Antibody variants against a Pseudomonas HEAT repeat domain-containing protein

The target is a HEAT repeat domain-containing protein from Pseudomonas: MQKPSRNEAIANSYENIYDHGQRVRVKAWVALQAGDMEEAKKLLFIADLCDRSLVKVLARNPIWYS

The starting antibody Fv is: VH: QITLKESGPTLVKPTQTLTLTCTFSGFSLSKRILLVSWIRQPPGKALEWLALIVTDKLKINNPSLKSRLTVTKDTSKNQVVLTMTNMDPVDTATYYCARKGRKPAFEYWGQGTLVTVSS VL: DIQMTQSPSSLSTSVGDRVTITCRASQGIDNYLAWYQQKPGKAPKLLIYEASSLASGVASRFSGSGSGTDFTFTISSLQPEDVATYFCQQYEDVPWTFGQGTKLEIK

Predicted complex (target, then binder):
């Protein structure tokens, strides 16, 4: 199996983290509507981890997005 | 040539809300990805990173100030805006906006604006 | 949070001397470190990124080295215009943090 190029690997990582974060935020919104504050807190924490990971990818590779 | 310029009040009273504006030239905020930060420096002290805006939906505040900070962008005015609530004399500092360019460090800085918090 | 500790806090030396400033991170930051120069009343100026890469237009007498937790910034031959405060900044993880700075003066 061919390995993706460095640019392709970075883009795949960004999209995977972004997609995961979006799914988690939707679940957090659902939990909030259901009044499940502990689940919503847990999910928002995971979403924050996704945000920090996205920032690492972008901050380390700014030429892609400048 | 990319330039950044901070503007806003130079004197605020304790408990007031500070609003600072960073105006960009030579770079359009309509781009999807930014990497613009607010950074402050109290007189004679270390720089402190306050917040980052990457997109309208991807923003990170320094946890030490989290609930006090709001960062937004106004694409029509080509501006990034910082709002900081409940100002205190310890918040007296020079406030900078800064942007990462092609290098993974803050390549572009505004001139800075001194904000004094006093009665 | 990643703490950055600089040494020394101030330094007074002569034109032509070699200047060495160190910066230590409280945990590993790979090479995600920058060095800035700041003159009184001015915004910081980027000198070095990725621990050792020289920014555009920066004089070759400035250099940086290190990885992990221990980093060194060097001015090979001090010039009068190099009087400033120098500080490191890590960008491995948020909150991004700065060293407290080293004030450099000429005797």
């Amino acid at each position: 199996m061919q390995k993706p190029s460095r640019n392709e690997a970075i883009a795949n990582s960004y999209e995977n983290i972004y997609d995961h974060g979006q799914r988690v935020r939707v679940k957090a919104w659902v939990a909030l509507q259901a009044g499940d504050m502990e689940e919503a807190k847990k999910l928002l924490f995971i979403a924050d981890l996704c945000d920090r990971s996205l920032v690492k990818v972008l901050a380390r590779n700014p030429i892609w997005y400048s | 040539q990319i330039t950044l310029k901070e503007s806003g009040p130079t004197l605020v009273k304790p408990t007031q809300t500070l609003t600072l504006t960073c105006t960009f030239s030579g770079f359009s905020l309509s781009k999807r990805i930014l990497l613009v930060s607010w950074i402050r420096q109290p007189p004679g002290k270390a720089l402190e990173w306050l917040a980052l805006i990457v997109t309208d939906k991807l923003k990170i505040n320094n946890p030490s100030l989290k609930s006090r900070l709001t960062v937004t962008k106004d694409t029509s005015k080509n501006q990034v805006v910082l709002t900081m609530t409940n100002m205190d004399p310890v918040d007296t500092a020079t406030y900078y906006c800064a942007r990462k360019g092609r290098k993974p460090a803050f390549e572009y800085w505004g001139q800075g604006t001194l904000v004094t918090v006093s009665s | 949070d990643i703490q950055m500790t600089q040494s020394p806090s101030s330094l007074s030396t002569s034109v032509g001397d070699r200047v060495t400033i160190t910066c230590r991170a409280s945990q590993g930051i790979d090479n995600y470190l920058a060095w800035y120069q700041q003159k009184p009343g001015k915004a910081p100026k980027l000198l070095i990124y990725e621990a050792s890469s020289l920014a555009s237009g920066v004089a070759s007498r400035f250099s940086g080295s290190g990885s992990g937790t221990d980093f060194t910034f060097t001015i090979s031959s001090l010039q009068p215009e190099d009087v400033a405060t120098y500080f490191c900044q890590q960008y491995e993880d948020v909150p991004w943090t700065f060293g407290q700075g080293t004030k450099l003066e000429i005797k």

All structures and shifts in binding described here are computed predictions, unconfirmed by measurement.

What happens with H:p.Gly101Asp, H:p.Arg102Pro and L:p.Glu92Asn? The step is predicted to weaken binding. (H: and L: mark the heavy and light chains, numbered sequentially; unprefixed residues are the target's.) In the parent, meaning the best design so far, both heavy-chain residues only graze Pro62, while L:Glu92 forms salt bridges with Lys56 and Arg60. Losing that charge may matter, but the variant cannot be placed reliably.

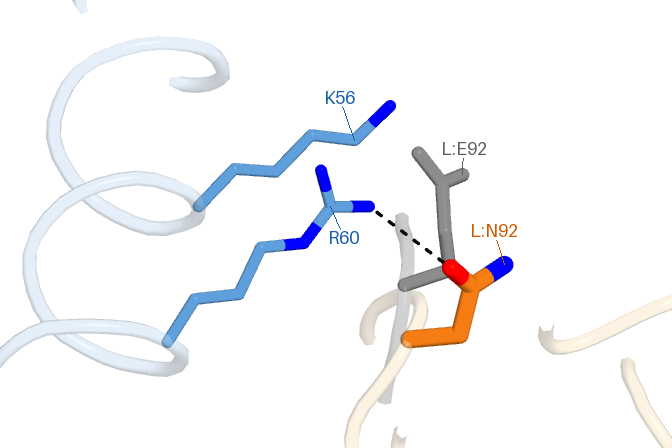
L:p.Glu92Asn beside Lys56 and Arg60, with the old side chain gray, the new one orange and target residues blue. These views use one predicted model apiece and draw its polar contacts as dashes; only those that persist from model to model count as bonds in the text.

How do H:p.Leu58His, H:p.Arg99Gln and L:p.Val94Tyr fare? They are predicted to be strongly deleterious. H:Leu58 in CDR-H2 rests against Asp51, Leu54 and Val55, L:Val94 meets Arg52, and H:Arg99 has no stable partner. The new rings may fit this helical surface poorly, though their placement is uncertain.

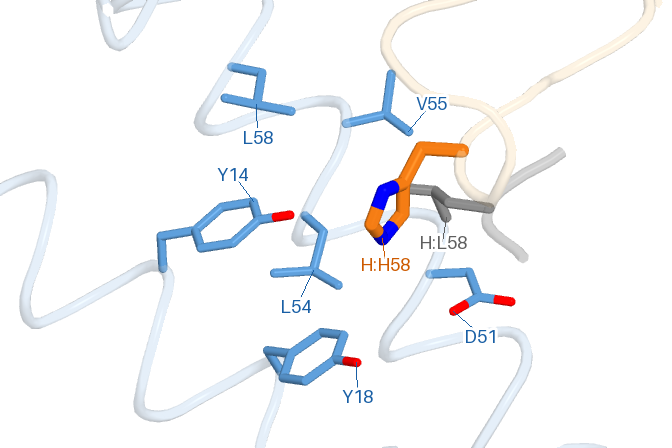
H:p.Leu58His near Asp51, Leu54 and Val55.

What does H:p.Gly101Arg do alone in CDR-H3? Binding is predicted to weaken. The glycine hardly reaches Pro62 and the variant has no dependable structure, so contacts offer no explanation. The loop may need glycine's small size or flexibility.

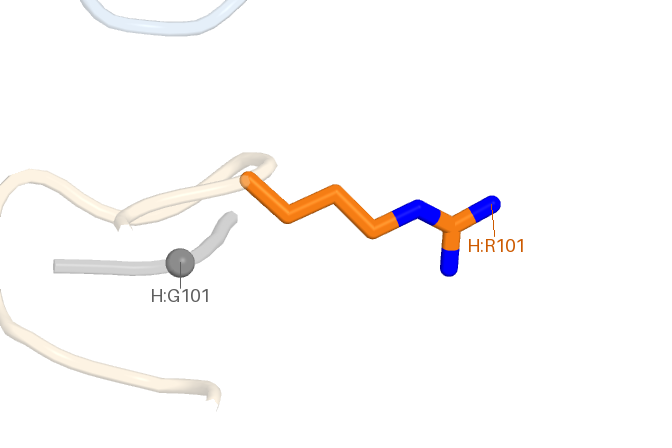
H:p.Gly101Arg, with no target residue close enough to draw.

What about H:p.Ile33Val in CDR-H1 with H:p.Leu52Gly in CDR-H2? The pair is predicted to be deleterious. H:Ile33 brushes Tyr14 and Leu58, and H:Leu52 covers Val55. Trimming both probably removes hydrophobic packing, although the new arrangement is unresolved.

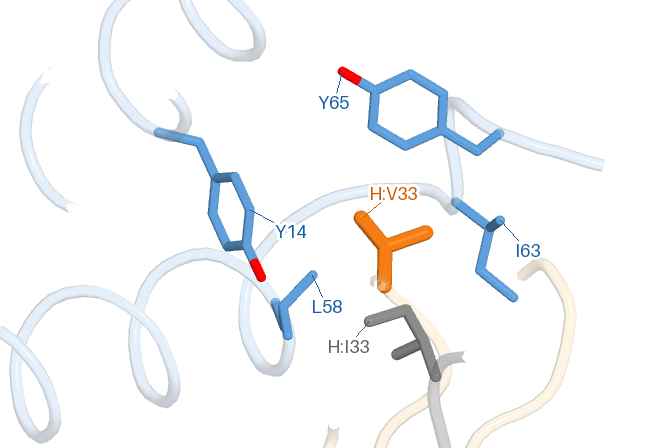
H:p.Ile33Val among Tyr14, Leu58, Ile63 and Tyr65.

What follows from H:p.Lys100Gln, L:p.Tyr32Arg and L:p.Val94Thr? This step is predicted to strengthen binding greatly, and all three changes enter the parent. Where H:Lys100 in CDR-H3 only skimmed Ala59, glutamine hydrogen-bonds to the backbone of Leu58 and Ala59 and lies against Pro62. L:Thr94 in CDR-L3 turns packing against Arg52 into hydrogen bonding.

L:Arg32 in CDR-L1 still touches Arg60 but brings like charges together. Elsewhere, H:Ile2 reaches Trp64 and L:Glu92 loses its bridge to Lys56. The new hydrogen bonds plausibly outweigh the costs, but no single change can take the credit.

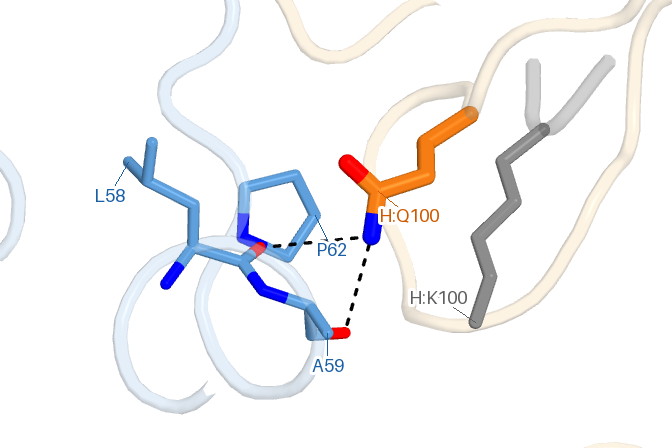
H:p.Lys100Gln with Leu58, Ala59 and Pro62.

How does this parent take H:p.Phe106Leu and L:p.Glu92Trp? The prediction is weaker binding. Neither residue at H:106 holds a target contact. Tryptophan at L:92 keeps the backbone hydrogen bond to Arg60 but swaps the salt bridge for packing, suggesting that bulk is a poor substitute for charge here.

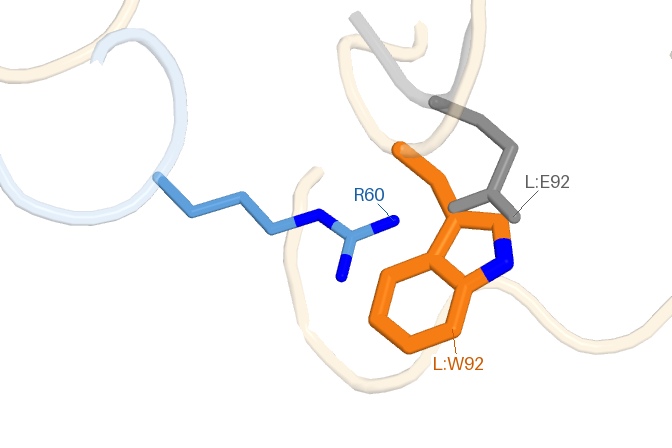
L:p.Glu92Trp next to Arg60.

What is the effect of H:p.Val54Leu in CDR-H2? It is predicted to be beneficial and is carried forward. Valine touched only Leu58, whereas the longer leucine also reaches Tyr14 and Leu54, apparently filling a hydrophobic patch more fully. Neighbouring H:Thr55 gains a hydrogen bond to Tyr18, while H:Leu58 gives up Tyr14 and Leu54.

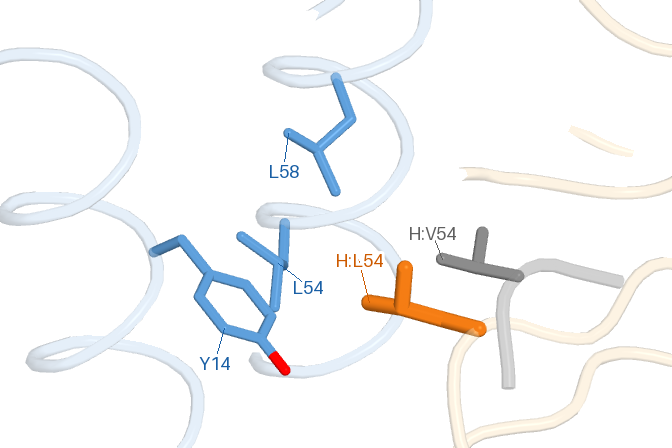
H:p.Val54Leu with Tyr14, Leu54 and Leu58.

How do H:p.Ile60Tyr and L:p.Thr94Trp compare? They are predicted to weaken binding sharply. H:Ile60 in CDR-H2 spans Arg52 and Val55, but tyrosine retains only Val55. Tryptophan lies across Arg52, Val55 and Lys56 without threonine's hydrogen bonds. A looser hold on Arg52 is a likely cause.

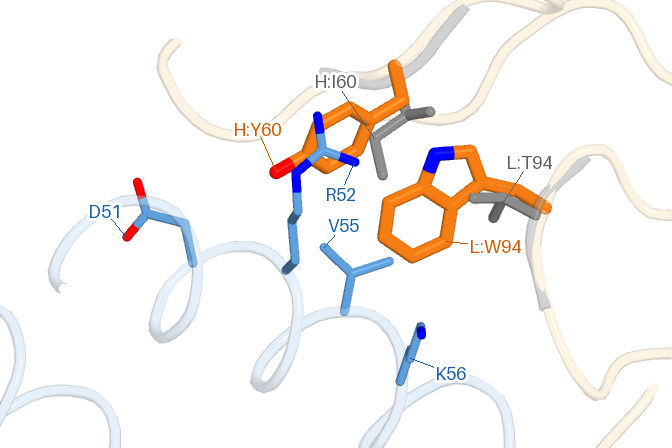
H:p.Ile60Tyr and L:p.Thr94Trp near Arg52, Val55 and Lys56, with the parent overlaid on the new pose.

What comes of H:p.Arg32His, H:p.Leu58Met and H:p.Arg99Phe, one in each heavy-chain CDR? A strongly deleterious effect is predicted. In the parent, H:Arg32 leans on Tyr65, H:Leu58 meets Tyr18 and Asp51, and H:Arg99 grazes Trp64. Without a trustworthy model of the variant, the cause stays open.

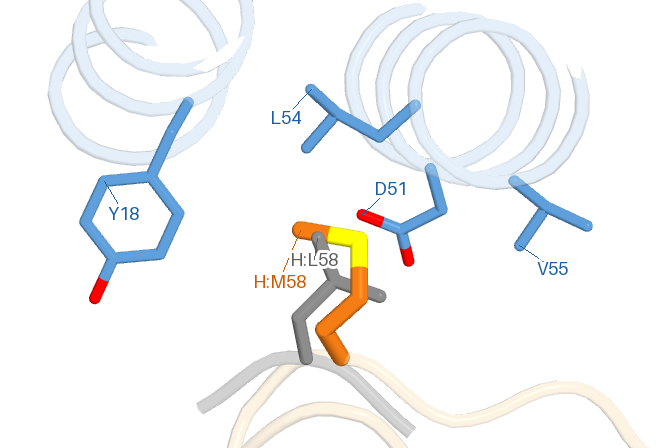
H:p.Leu58Met near Tyr18, Asp51, Leu54 and Val55.

And H:p.Arg32Trp, H:p.Leu52Val and L:p.Asp93Trp? Binding is predicted to weaken greatly. The heavy-chain replacements still touch Tyr65 and Val55, respectively. In CDR-L3, however, the salt bridges from L:Asp93 to Arg52 and Lys56 give way to simple packing, which probably suits these basic residues less well. H:Ile33 also loses Ala11 and Tyr14.

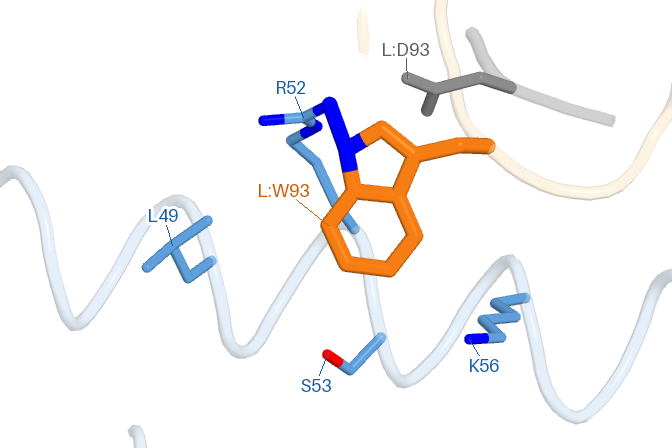
L:p.Asp93Trp beside Arg52 and Lys56.

What does H:p.Ile33Asn do by itself? It is predicted to be highly deleterious. Isoleucine now nestles among Ala11, Tyr14, Leu58 and Ile63, with a backbone hydrogen bond to Tyr65. Asparagine merely touches Leu58 and Tyr65, and H:Thr55 loses Tyr18. A polar amide seems ill suited to this largely nonpolar site.

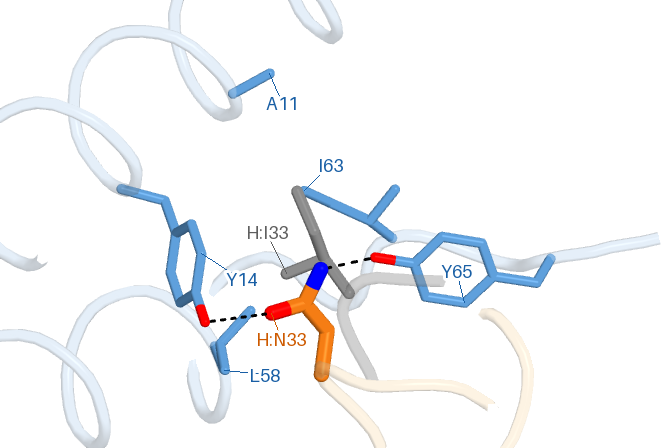
H:p.Ile33Asn among Ala11, Tyr14, Leu58, Ile63 and Tyr65.

How does CDR-H3 respond to H:p.Arg102Asn and H:p.Pro104Asn? Much weaker binding is predicted. The arginine lay against Trp64 and the proline against Arg60. Both that packing and proline's rigidity may be lost, but no reliable pose is available to show it.

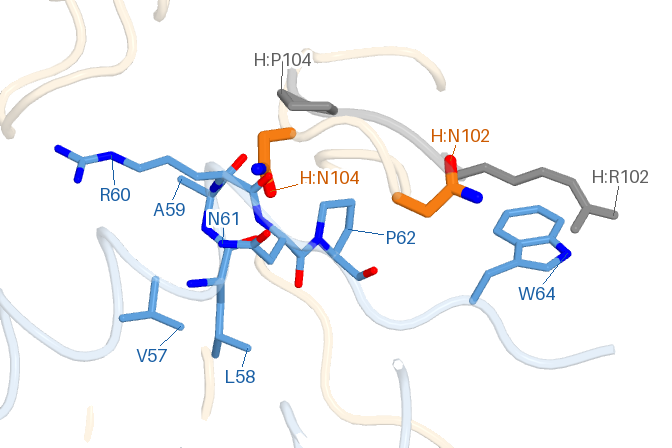
H:p.Arg102Asn and H:p.Pro104Asn overlaid on the parent's pose, near Arg60, Pro62 and Trp64.

What if H:p.Ile33Phe is paired with L:p.Arg32Tyr? The step is predicted to strengthen binding, and this variant becomes the parent. Phenylalanine keeps Tyr14, Leu58 and Ile63 and trades Ala11 for Glu15. H:Arg32 takes over the backbone hydrogen bond to Tyr65 and forms a salt bridge with Glu15, while L:Asp93 loses its bridge to Arg52. The restored L:Tyr32 meets Arg60 without charge repulsion. Either change, or both, could be responsible.

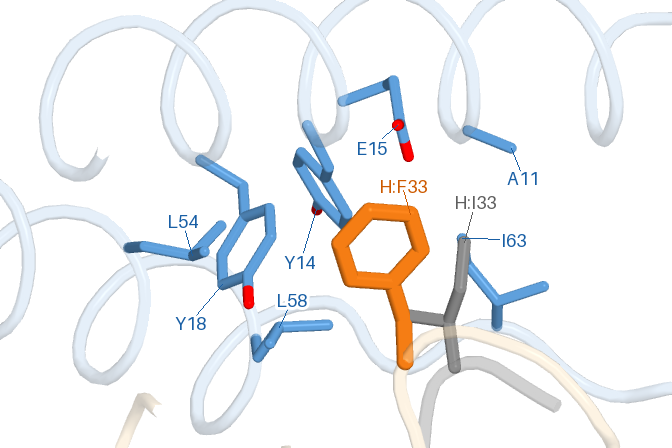
H:p.Ile33Phe with Tyr14, Glu15, Leu58 and Ile63.

Where do H:p.Phe33Val, H:p.Leu52Arg and L:p.Glu92Asp lead? They are predicted to be severely deleterious, and the antibody sits differently. H:Val33 leaves phenylalanine's site for Asn7 and Glu8. H:Arg52 abandons Val55 to hydrogen-bond with Asn61 and the Leu58 backbone, and L:Asp92 loses Arg60 despite keeping its charge. The shift makes individual effects hard to separate.

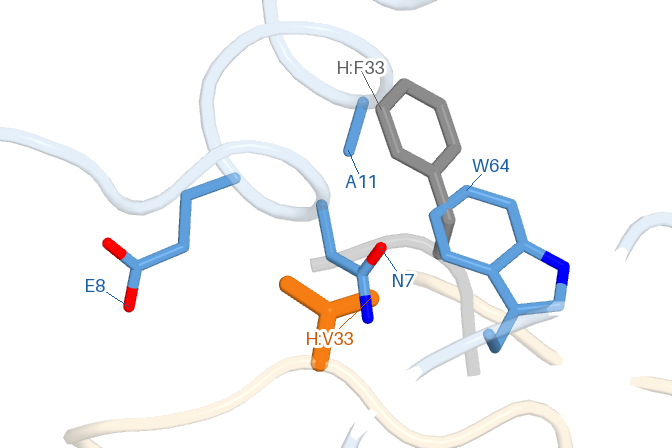
H:p.Phe33Val near Asn7 and Glu8, with the parent overlaid on the new pose.

What about H:p.Lys31Val in CDR-H1? The change is predicted to be neutral, so the parent stays. Both side chains rest on Tyr65, which suggests that this contact does not need lysine's charge.

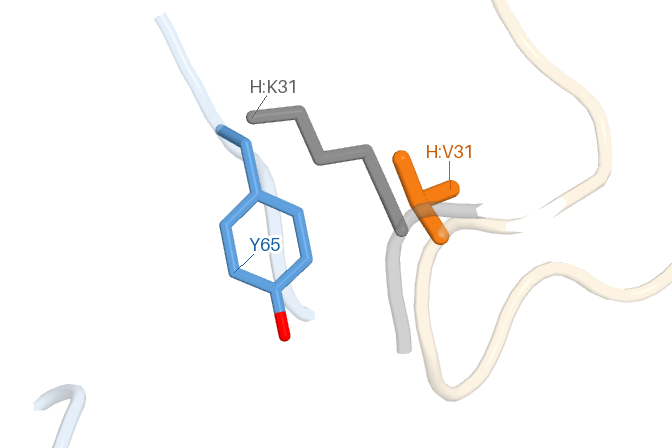
H:p.Lys31Val beside Tyr65.

How do H:p.Phe33Arg and H:p.Leu58Trp perform? Together they are predicted to weaken binding substantially. Arginine adds a salt bridge to Glu15 but loses Leu58. Tryptophan hydrogen-bonds to Asp51 and exchanges Tyr18 for Leu54 and Val55. Nearby, H:Leu35 loses Val55 and H:Leu54 loses Leu54, so the new polar contacts may fail to repay disturbed hydrophobic packing.

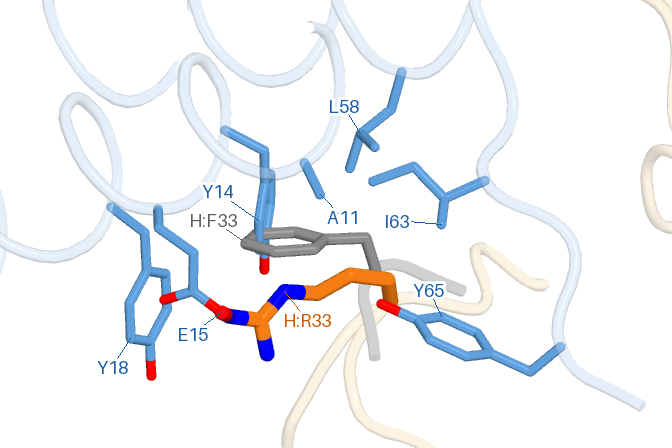
H:p.Phe33Arg among Tyr14, Glu15, Leu58, Ile63 and Tyr65.

What results from H:p.Arg102Lys? The predicted effect is neutral, and the change is not kept. Lysine lies against Trp64 as arginine did, although H:Pro104 slips off Pro62. Either long, positive side chain appears to suit the aromatic ring.

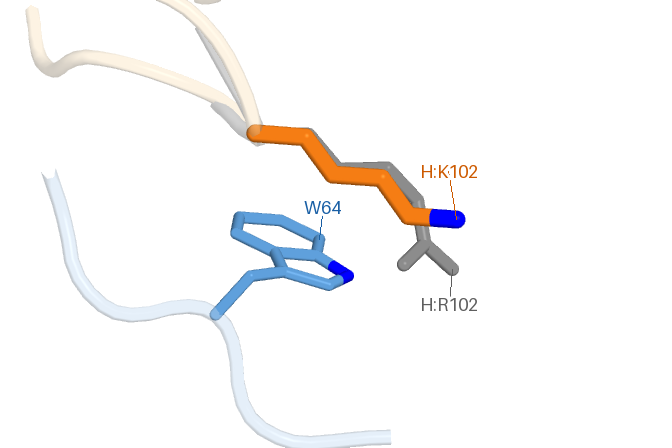
H:p.Arg102Lys next to Trp64.

What do H:p.Leu54Trp, H:p.Arg102Leu and H:p.Tyr108Ile do together? They are predicted to be strongly deleterious. Tryptophan keeps Leu54 and Leu58 and adds Tyr18, but H:Leu102 loses Trp64 and scarcely reaches Pro62. H:108 has no lasting contact either way. Losing Trp64, along with the Tyr65 contacts of H:Lys31 and H:Arg32, may outweigh the added packing.

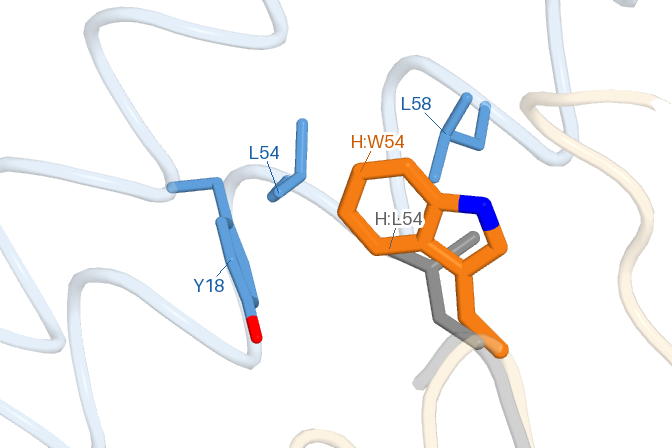
H:p.Leu54Trp with Tyr18, Leu54 and Leu58.

The best design overall carries H:p.Ile33Phe, H:p.Val54Leu, H:p.Lys100Gln and L:p.Val94Thr. Its interface is modelled with confidence, and it is predicted to bind far more strongly than the start: VH: QITLKESGPTLVKPTQTLTLTCTFSGFSLSKRFLLVSWIRQPPGKALEWLALILTDKLKINNPSLKSRLTVTKDTSKNQVVLTMTNMDPVDTATYYCARQGRKPAFEYWGQGTLVTVSS VL: DIQMTQSPSSLSTSVGDRVTITCRASQGIDNYLAWYQQKPGKAPKLLIYEASSLASGVASRFSGSGSGTDFTFTISSLQPEDVATYFCQQYEDTPWTFGQGTKLEIK

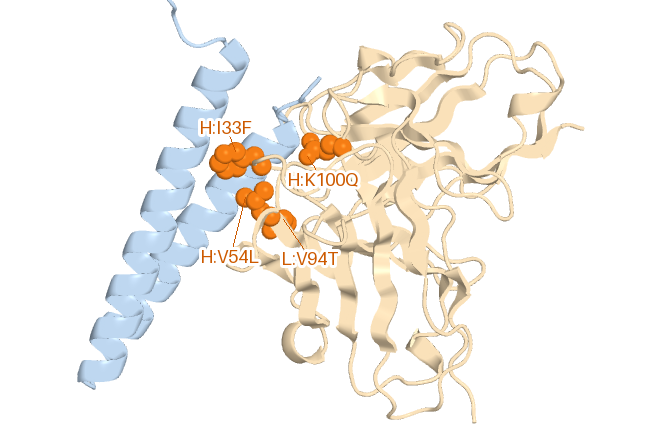
The whole complex, with the target pale blue, the antibody pale orange and side chains that differ from the start as orange spheres.

Against this target, the predictions favor a hydrophobic heavy-chain surface over Tyr14, Leu54, Val55, Leu58 and Ile63. That means phenylalanine at H:33, leucine at H:35, H:52 and H:54, and isoleucine at H:60, with H:Thr55 and H:Leu58 beside Tyr18. Single changes directly support leucine over valine at H:54 and a nonpolar residue at H:33.

Around that surface, on evidence mostly from combined changes, they favor matched polar partners: H:Gln100 for the backbone of Leu58 and Ala59, L:Thr94 for Arg52, H:Arg32 for Glu15, and acidic L:Glu92 and L:Asp93 for Arg60 and Lys56. L:Tyr32 and H:Pro104 flank Arg60, and either arginine or lysine at H:102 serves Trp64.

The predictions argue against charged replacements for H:Gly101, polar residues at H:33, shrinking or charging H:52, and tryptophan at L:92 to L:94, where bulk displaces salt bridges or hydrogen bonds.